Interviewer: How does a nanobody grip a site where exposed leucines and an isoleucine lie among glutamines and acidic loops? That is the problem posed by our target, a cysteine-rich secretory protein family protein from Salinimicrobium.

Target sequence: MACSEDAIEEDSFLPPVSEYSLLEVELLGLVNNYRKDHGMAELGRLQEISQQAQLHSLHMAGAKEICHHNFGSRLKALKEQVGAKAMGENVAQGYRTSEAFFKAWLNSPHHKKIMEEENTHFGISAIQAEDKTYVTLIFIRK

Starting nanobody: QVQLQESGGGLVQAGGSLRLSCAASGNTFGLNLWGWYRQAPGKEREFVAAIRRSGTTFYADSVKGRFTISRDNAKNTVYLQMNSLKPEDTAVYYCASLYSGYWGQGTQVTVSS

Backbone model:
């Protein structure tokens, strides 16, 4: 267990792979394959990052629009929880496959830059509401 | 597919409490992330609370400390305990299966001043 300081909420450590969807696992893999193929370090997963991504994807799914609202609050939480020094964030909605989400980010210079920055860890959440999927992908440098 | 049925809404005075329930039936295999949204007239639908099968919980800032989400996996039911209710909590509350995109019909909560 990476963080025992929060003993009251120890159940935040969850080993089962069932906590991630297939789309989430595939999309993280596509990002790491891209980074490896271009000489960049592969990123590790942190549950705390994916939990922050989940709060944001839940928000976007409710509002039915993508946004970066509360970016500062997510960074503050990750600084406190895992010692994050910097954070980047890509959001998207409405694609049906991991490849489509990934390609959309690669075709956007801003989102591509975020996937290429020097970071150490990432996390993801994809939330389906009605017929659309809302995705938040968060990168941190520790 | 999954069918979600909310219950427990009603009229309550400010400062009061209500407990919402949502029963799931059908194919409950995909109930890994389960929760509540609400929508007041003329406002956007707003996230309230969610809970993973593991018990990990998530709350909107506006309800943190007043609302508690819980689930009974054996009964395929999720609960929302709403304490210290305010007129601003007045809304239709929807139960949702968040990895599979199924939603209930909603239950009205009205908090009078």
């Amino acid at each position: 267990m990476a963080c025992s300081e929060d003993a009251i909420e120890e159940d935040s450590f969850l080993p089962p792979v069932s906590e991630y969807s297939l789309l989430e696992v595939e999309l993280l893999g596509l990002v790491n394959n891209y980074r490896k193929d271009h000489g960049m370090a592969e990123l590790g997963r942190l549950q705390e990052i994916s939990q922050q991504a989940q709060l944001h994807s839940l928000h976007m799914a409710g509002a039915k629009e993508i946004c970066h609202h509360n970016f500062g609050s997510r960074l503050k939480a990750l600084k406190e929880q895992v010692g994050a020094k910097a954070m980047g964030e890509n959001v998207a909605q409405g694609y049906r496959t991991s490849e489509a989400f990934f390609k959309a980010w690669l075709n956007s210079p801003h989102h591509k830059k975020i996937m290429e920055e020097e970071n150490t860890h990432f996390g993801i959440s994809a939330i389906q509401a009605e017929d659309k999927t809302y995705v938040t992908l968060i990168f941190i440098r520790k | 597919q999954v069918q979600l049925q909310e219950s427990g809404g009603g009229l309550v005075q400010a400062g009061g409490s209500l407990r919402l329930s949502c029963a799931a039936s059908g194919n409950t295999f995909g109930l890994n992330l389960w929760g509540w949204y609400r929508q007041a007239p003329g406002k956007e639908r707003e996230f309230v609370a969610a809970i993973r099968r593991s018990g990990t919980t998530f709350y909107a800032d506006s309800v943190k400390g007043r609302f508690t989400i819980s689930r009974d996996n054996a009964k395929n039911t999720v609960y929302l305990q709403m304490n210290s209710l305010k007129p601003e909590d007045t809304a239709v509350y929807y139960c949702a299966s968040l990895y599979s995109g199924y939603w209930g019909q909603g239950t009205q909560v009205t908090v009078s001043s």

Designer: It has to cover the greasy side chains while giving the polar ones partners. All structures and binding outcomes here are computational estimates, not measurements. Mutations are in the binder, numbered sequentially rather than by an antibody scheme, and each mutant is compared with the baseline, the best design so far.

Interviewer: Would R to N at position 52, with G to K at position 101, count as affinity maturation?

Designer: No, predicted affinity erodes sharply. In CDR2, R52 forms a salt bridge with target E19 and hydrogen-bonds to its backbone and to target Q54. Asparagine is probably too short to do the same, and it lacks the charge. G101 in CDR3 only grazes the target, but the mutant has no reliable pose, so neither mutation can be singled out.

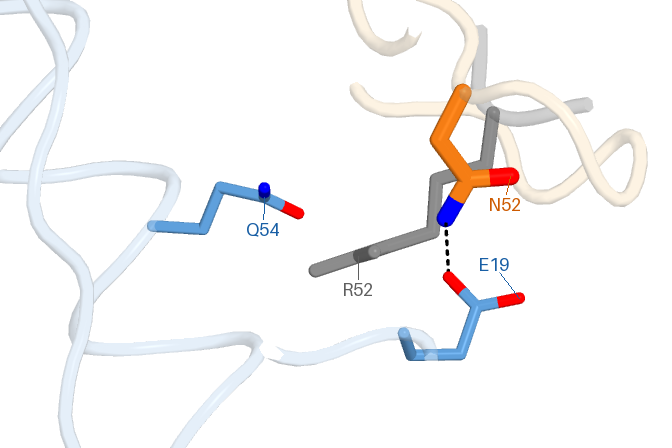
R to N at position 52, with the old side chain gray, the new one orange, and target E19 and Q54 blue. These views use one predicted model apiece and draw its polar contacts as dashes; the text follows the consensus of the predictions, so the two can differ.

Interviewer: Does R to L at position 52, with S to G at position 100, gain or lose affinity?

Designer: It is predicted to lose a great deal, and no clear binding mode emerges. Leucine cannot replace arginine's salt bridge or side-chain hydrogen bonds. S100 merely brushes target Q128, though glycine could loosen CDR3.

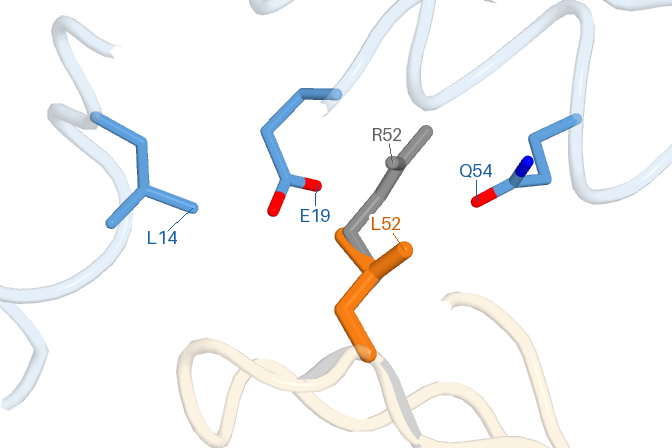
R to L at position 52, overlaid on the baseline pose near target E19 and Q54.

Interviewer: Do N to R at position 32 and L to K at position 98 affect binding?

Designer: They seem to: modelled binding weakens greatly. N32 in CDR1 hardly reaches target S18, whereas L98 in CDR3 rests against target L58 and I127 and pairs its backbone with Q128. Burying a charge there may be costly, though the mutant's placement is uncertain.

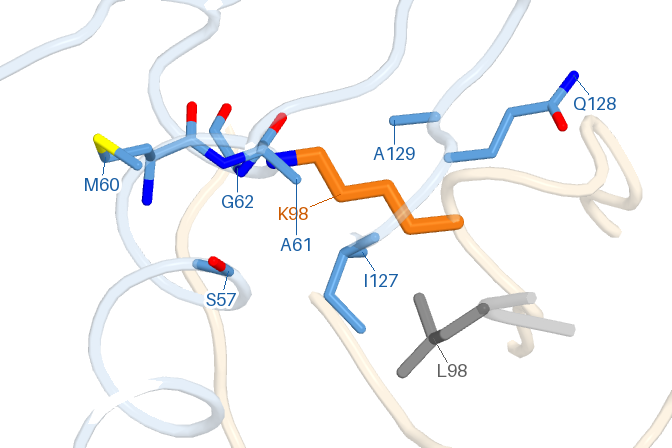
L to K at position 98, overlaid on the baseline pose near target I127 and Q128.

Interviewer: Would R to L at position 52, with T to F at position 56, mature affinity?

Designer: No, computed affinity falls steeply, with no dependable pose. T56 in CDR2 only skims target Q51. Every mutant so far that replaces R52 fares badly, which points toward the missing arginine and leaves the phenylalanine's effect open.

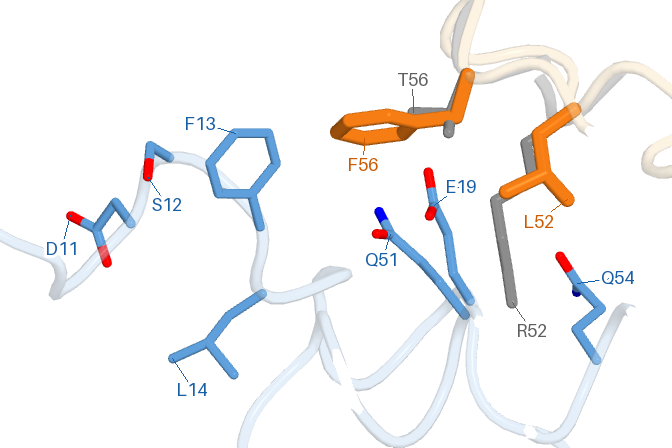
R to L at position 52 and T to F at position 56, near target E19, Q51 and Q54.

Interviewer: Is affinity gained or lost with F to W at position 58 and Y to V at position 59?

Designer: Much is lost in the prediction. The binder's F58 lies against target Q51, Q54 and L55 on a helix, while Y59 has little contact. Tryptophan may be too bulky, or valine may unsettle CDR2; without a trustworthy pose, both are guesses.

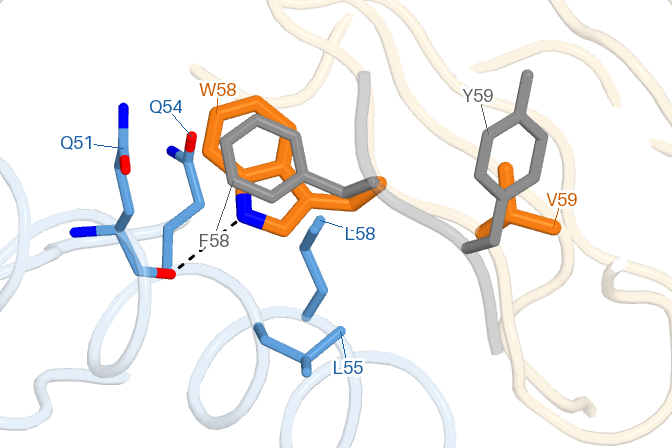
F to W at position 58 and Y to V at position 59, beside target Q51, Q54 and L55.

Interviewer: Does binding change with F to Y at position 58, S to T at position 97 and Y to W at position 99?

Designer: Apparently so: predicted binding is far weaker, and the pose is unresolved. Y99 hydrogen-bonds to the backbone of target E19 and leans on I127, while S97 grazes target Q128. Each substitution adds bulk, so crowding is plausible.

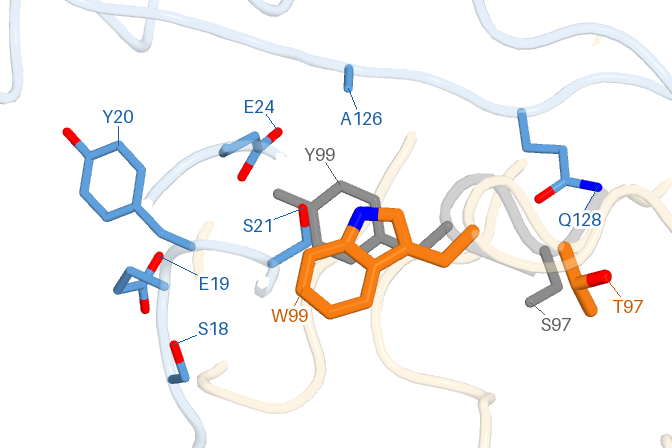
Y to W at position 99 and S to T at position 97, near target E19, E24 and Q128.

Interviewer: Would S to G at position 54, with G to D at position 101, be affinity-maturing?

Designer: No, expected affinity drops heavily, with no settled pose. S54 just reaches target E19, and G101 target Q128 and E130, so the old contacts explain little. Aspartate might repel E130, but the earlier loss with lysine suggests that any side chain could be awkward here.

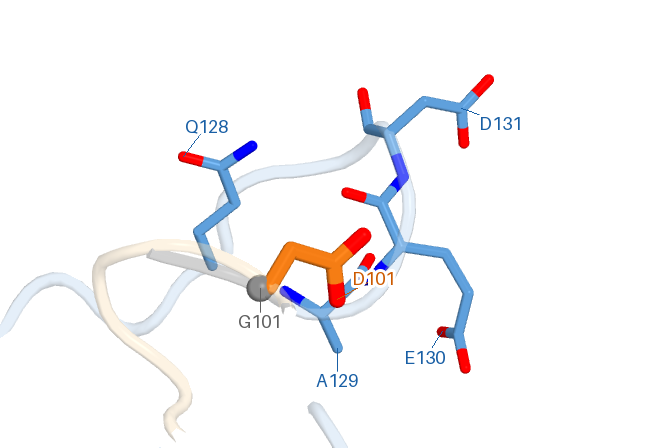
G to D at position 101, overlaid on the baseline pose near target Q128 and E130.

Interviewer: Does T to F at position 56, with S to N at position 100, gain or lose affinity?

Designer: It gains predicted affinity, and both mutations enter the baseline. F56 now lies against target Q51, which threonine only skimmed, while N100 stays at the fringe of target Q128. An aromatic face covering glutamine is a reasonable explanation, although neither mutation is tested alone.

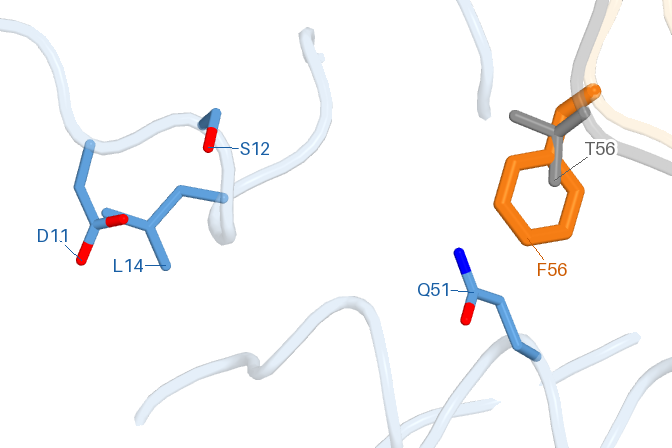
T to F at position 56, near target L14 and Q51.

Interviewer: Do L to T at position 98 and N to P at position 100 affect binding?

Designer: They seem to: computed binding weakens drastically, and no convincing pose remains. Threonine offers less hydrophobic surface to target L58 and I127, and proline could bend CDR3 away from its backbone pairing with target Q128.

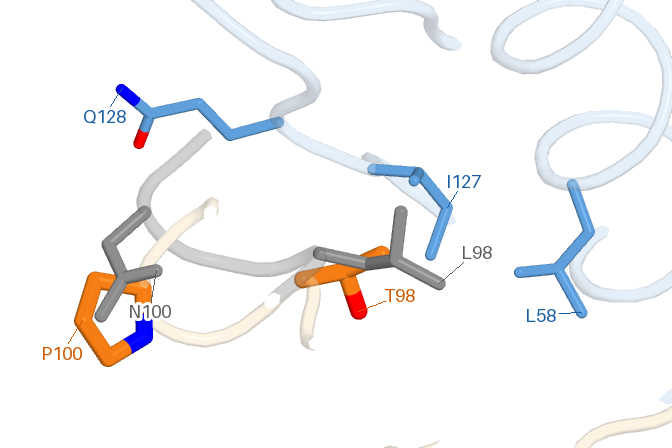
L to T at position 98 and N to P at position 100, near target L58, I127 and Q128.

Interviewer: Would T to I at position 28, with Y to R at position 99, mature affinity?

Designer: Yes, affinity is predicted to mature, and both are carried forward. In the baseline, Y99 sits against target E24 and I127. R99 instead makes a salt bridge with E24 and hydrogen-bonds to the target backbone at E19 and A126. A long cation seems suited to this acidic spot. Position 28 makes no lasting contact either way, so arginine is the likelier contributor.

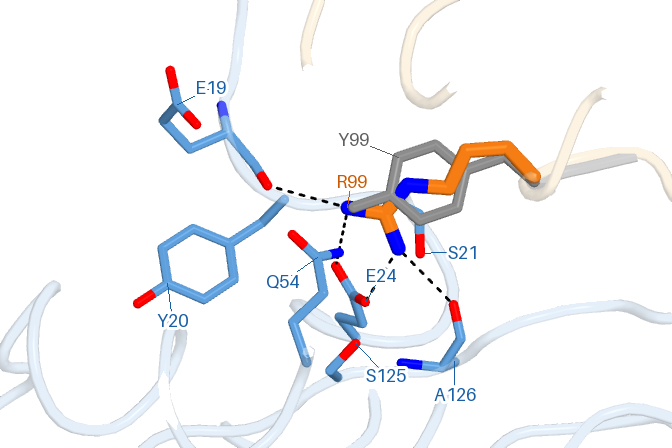
Y to R at position 99, among target E19, E24 and A126.

Interviewer: Is affinity gained or lost with L to N at position 31 and F to M at position 58?

Designer: Predicted affinity is lost. M58 keeps the ring's contacts with target Q54, L55 and L58 but gives up Q51. Binder L33 also leaves target Q54, and binder A50 and L98 leave target L58, so the rigid ring may support the surrounding packing. Position 31 has no steady contact before or after.

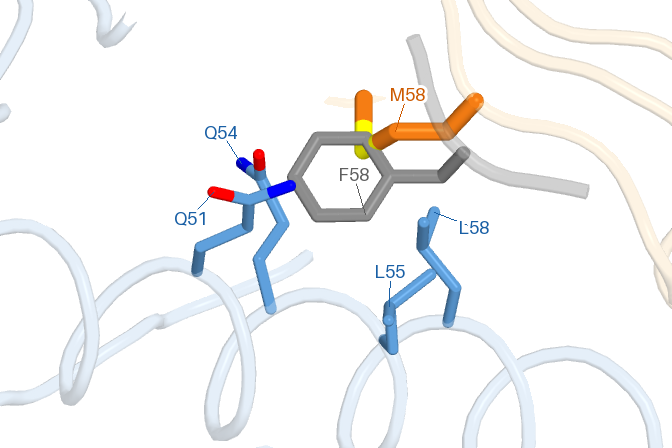
F to M at position 58, beside target Q51, Q54, L55 and L58.

Interviewer: Does R to S at position 53, with F to M at position 58, affect binding?

Designer: It seems to: modelled binding is much weaker. M58 again misses target Q51, and binder L33 and A50 lose their packing. S53 grazes target E19, where arginine had no stable contact. These contacts don't explain why this loss is larger.

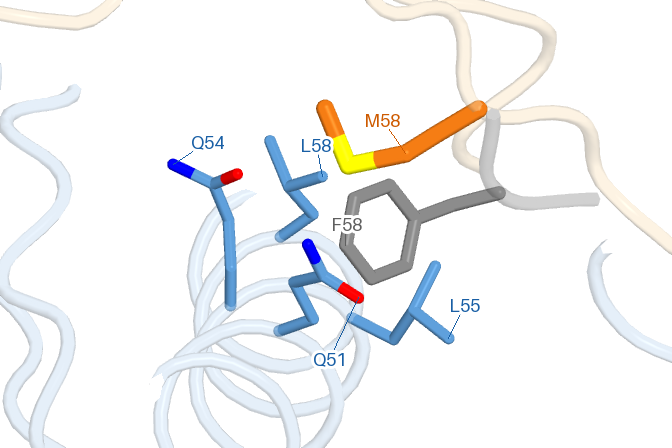
F to M at position 58 in this mutant, with target Q51, Q54, L55 and L58.

Interviewer: Would L to N at position 31, L to I at position 33 and R to S at position 53 count as maturation?

Designer: Yes, computed affinity improves, and all three join the baseline. N31 now hydrogen-bonds to the target backbone at S18 and Y20, as leucine's side chain cannot, and rests on E19. Binder S54 gains packing with target E19, and binder R99 with target S21, while S53 touches only lightly. In exchange, I33 largely lets go of target Q54, and binder L98 leaves target L58.

Closer engagement of the acidic loop may outweigh that cost. The credit belongs to the combination, since N31 makes no such bonds alongside M58. The result also casts suspicion on methionine in the previous two mutants.

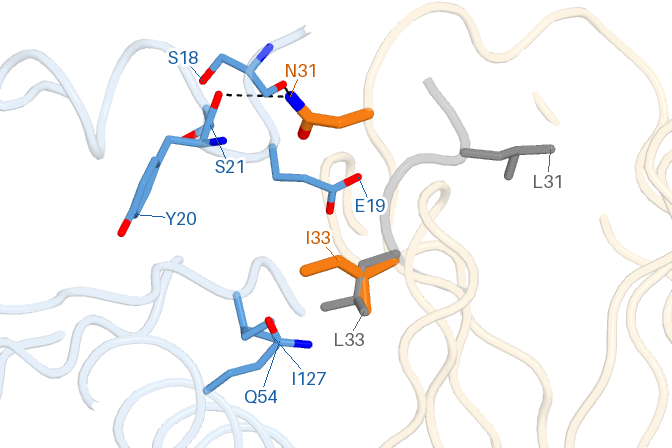
L to N at position 31 and L to I at position 33, with the old binder overlaid on the new pose near target S18, E19, Y20 and Q54.

Interviewer: Does R to Q at position 52, with L to R at position 98, gain or lose affinity?

Designer: It is expected to lose heavily, and it cannot be placed reliably. Glutamine can hydrogen-bond but cannot keep the salt bridge to target E19, while arginine brings charge to where leucine meets target I127. Either could be responsible.

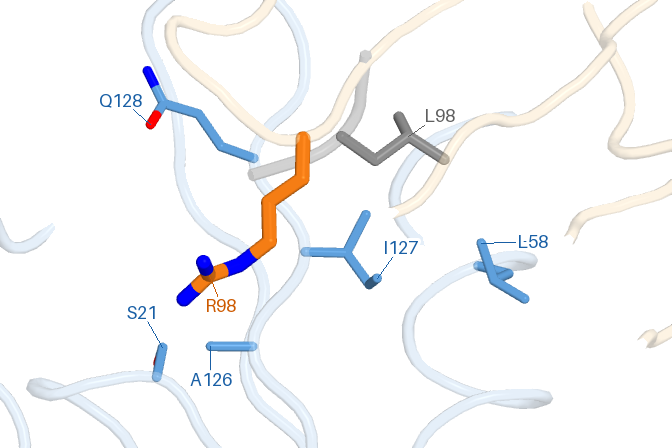
L to R at position 98, overlaid on the baseline pose near target L58, I127 and Q128.

Interviewer: Do N to D at position 31 and G to A at position 101 affect binding?

Designer: They seem to: predicted binding weakens severely, leaving no credible pose. Aspartate lacks asparagine's hydrogen-bond donor and may repel target E19. In this baseline, G101 shares a backbone hydrogen bond with target E130, which even a methyl group might disturb.

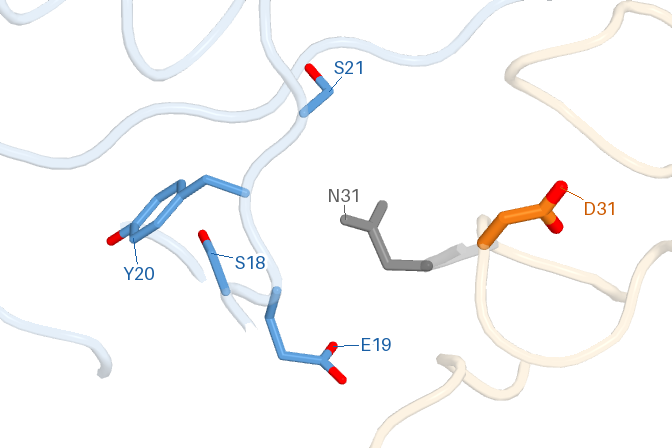
N to D at position 31, overlaid on the baseline pose near target S18, E19 and Y20.

Interviewer: Which design comes out best overall?

Designer: The current baseline, carrying I28, N31, I33, S53, F56, R99 and N100. It is predicted to bind far better than the start, with a confidently modelled interface.

Final nanobody: QVQLQESGGGLVQAGGSLRLSCAASGNIFGNNIWGWYRQAPGKEREFVAAIRSSGFTFYADSVKGRFTISRDNAKNTVYLQMNSLKPEDTAVYYCASLRNGYWGQGTQVTVSS

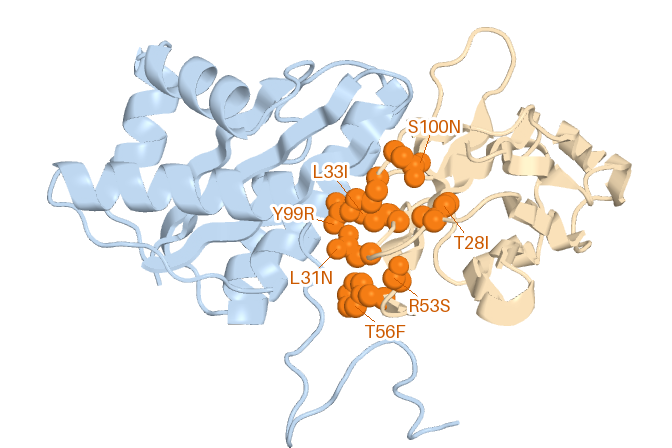
The final complex, with the target pale blue, the binder pale orange, and side chains that differ from the start as orange spheres.

Interviewer: So what does this target want from a binder?

Designer: The predictions favor arginines at binder positions 52 and 99, facing target E19 and E24, and a neutral hydrogen-bond donor at 31 for the backbone around E19. Along the target helix from Q51 to L58, they favor phenylalanines at binder positions 56 and 58. In CDR3, they favor leucine at 98 against target I127 and glycine at 101, with backbone bonds to target Q128 and E130 respectively. The binder's framework also makes contact, notably through Y37, R45, F47 and W103, though no mutant tests these.

They disfavor removing the charge at 52, putting polar or charged residues at 98, replacing the phenylalanine at 58, adding a side chain at 101, or placing an acid at 31. Because the mutations always come in groups, each preference remains an inference.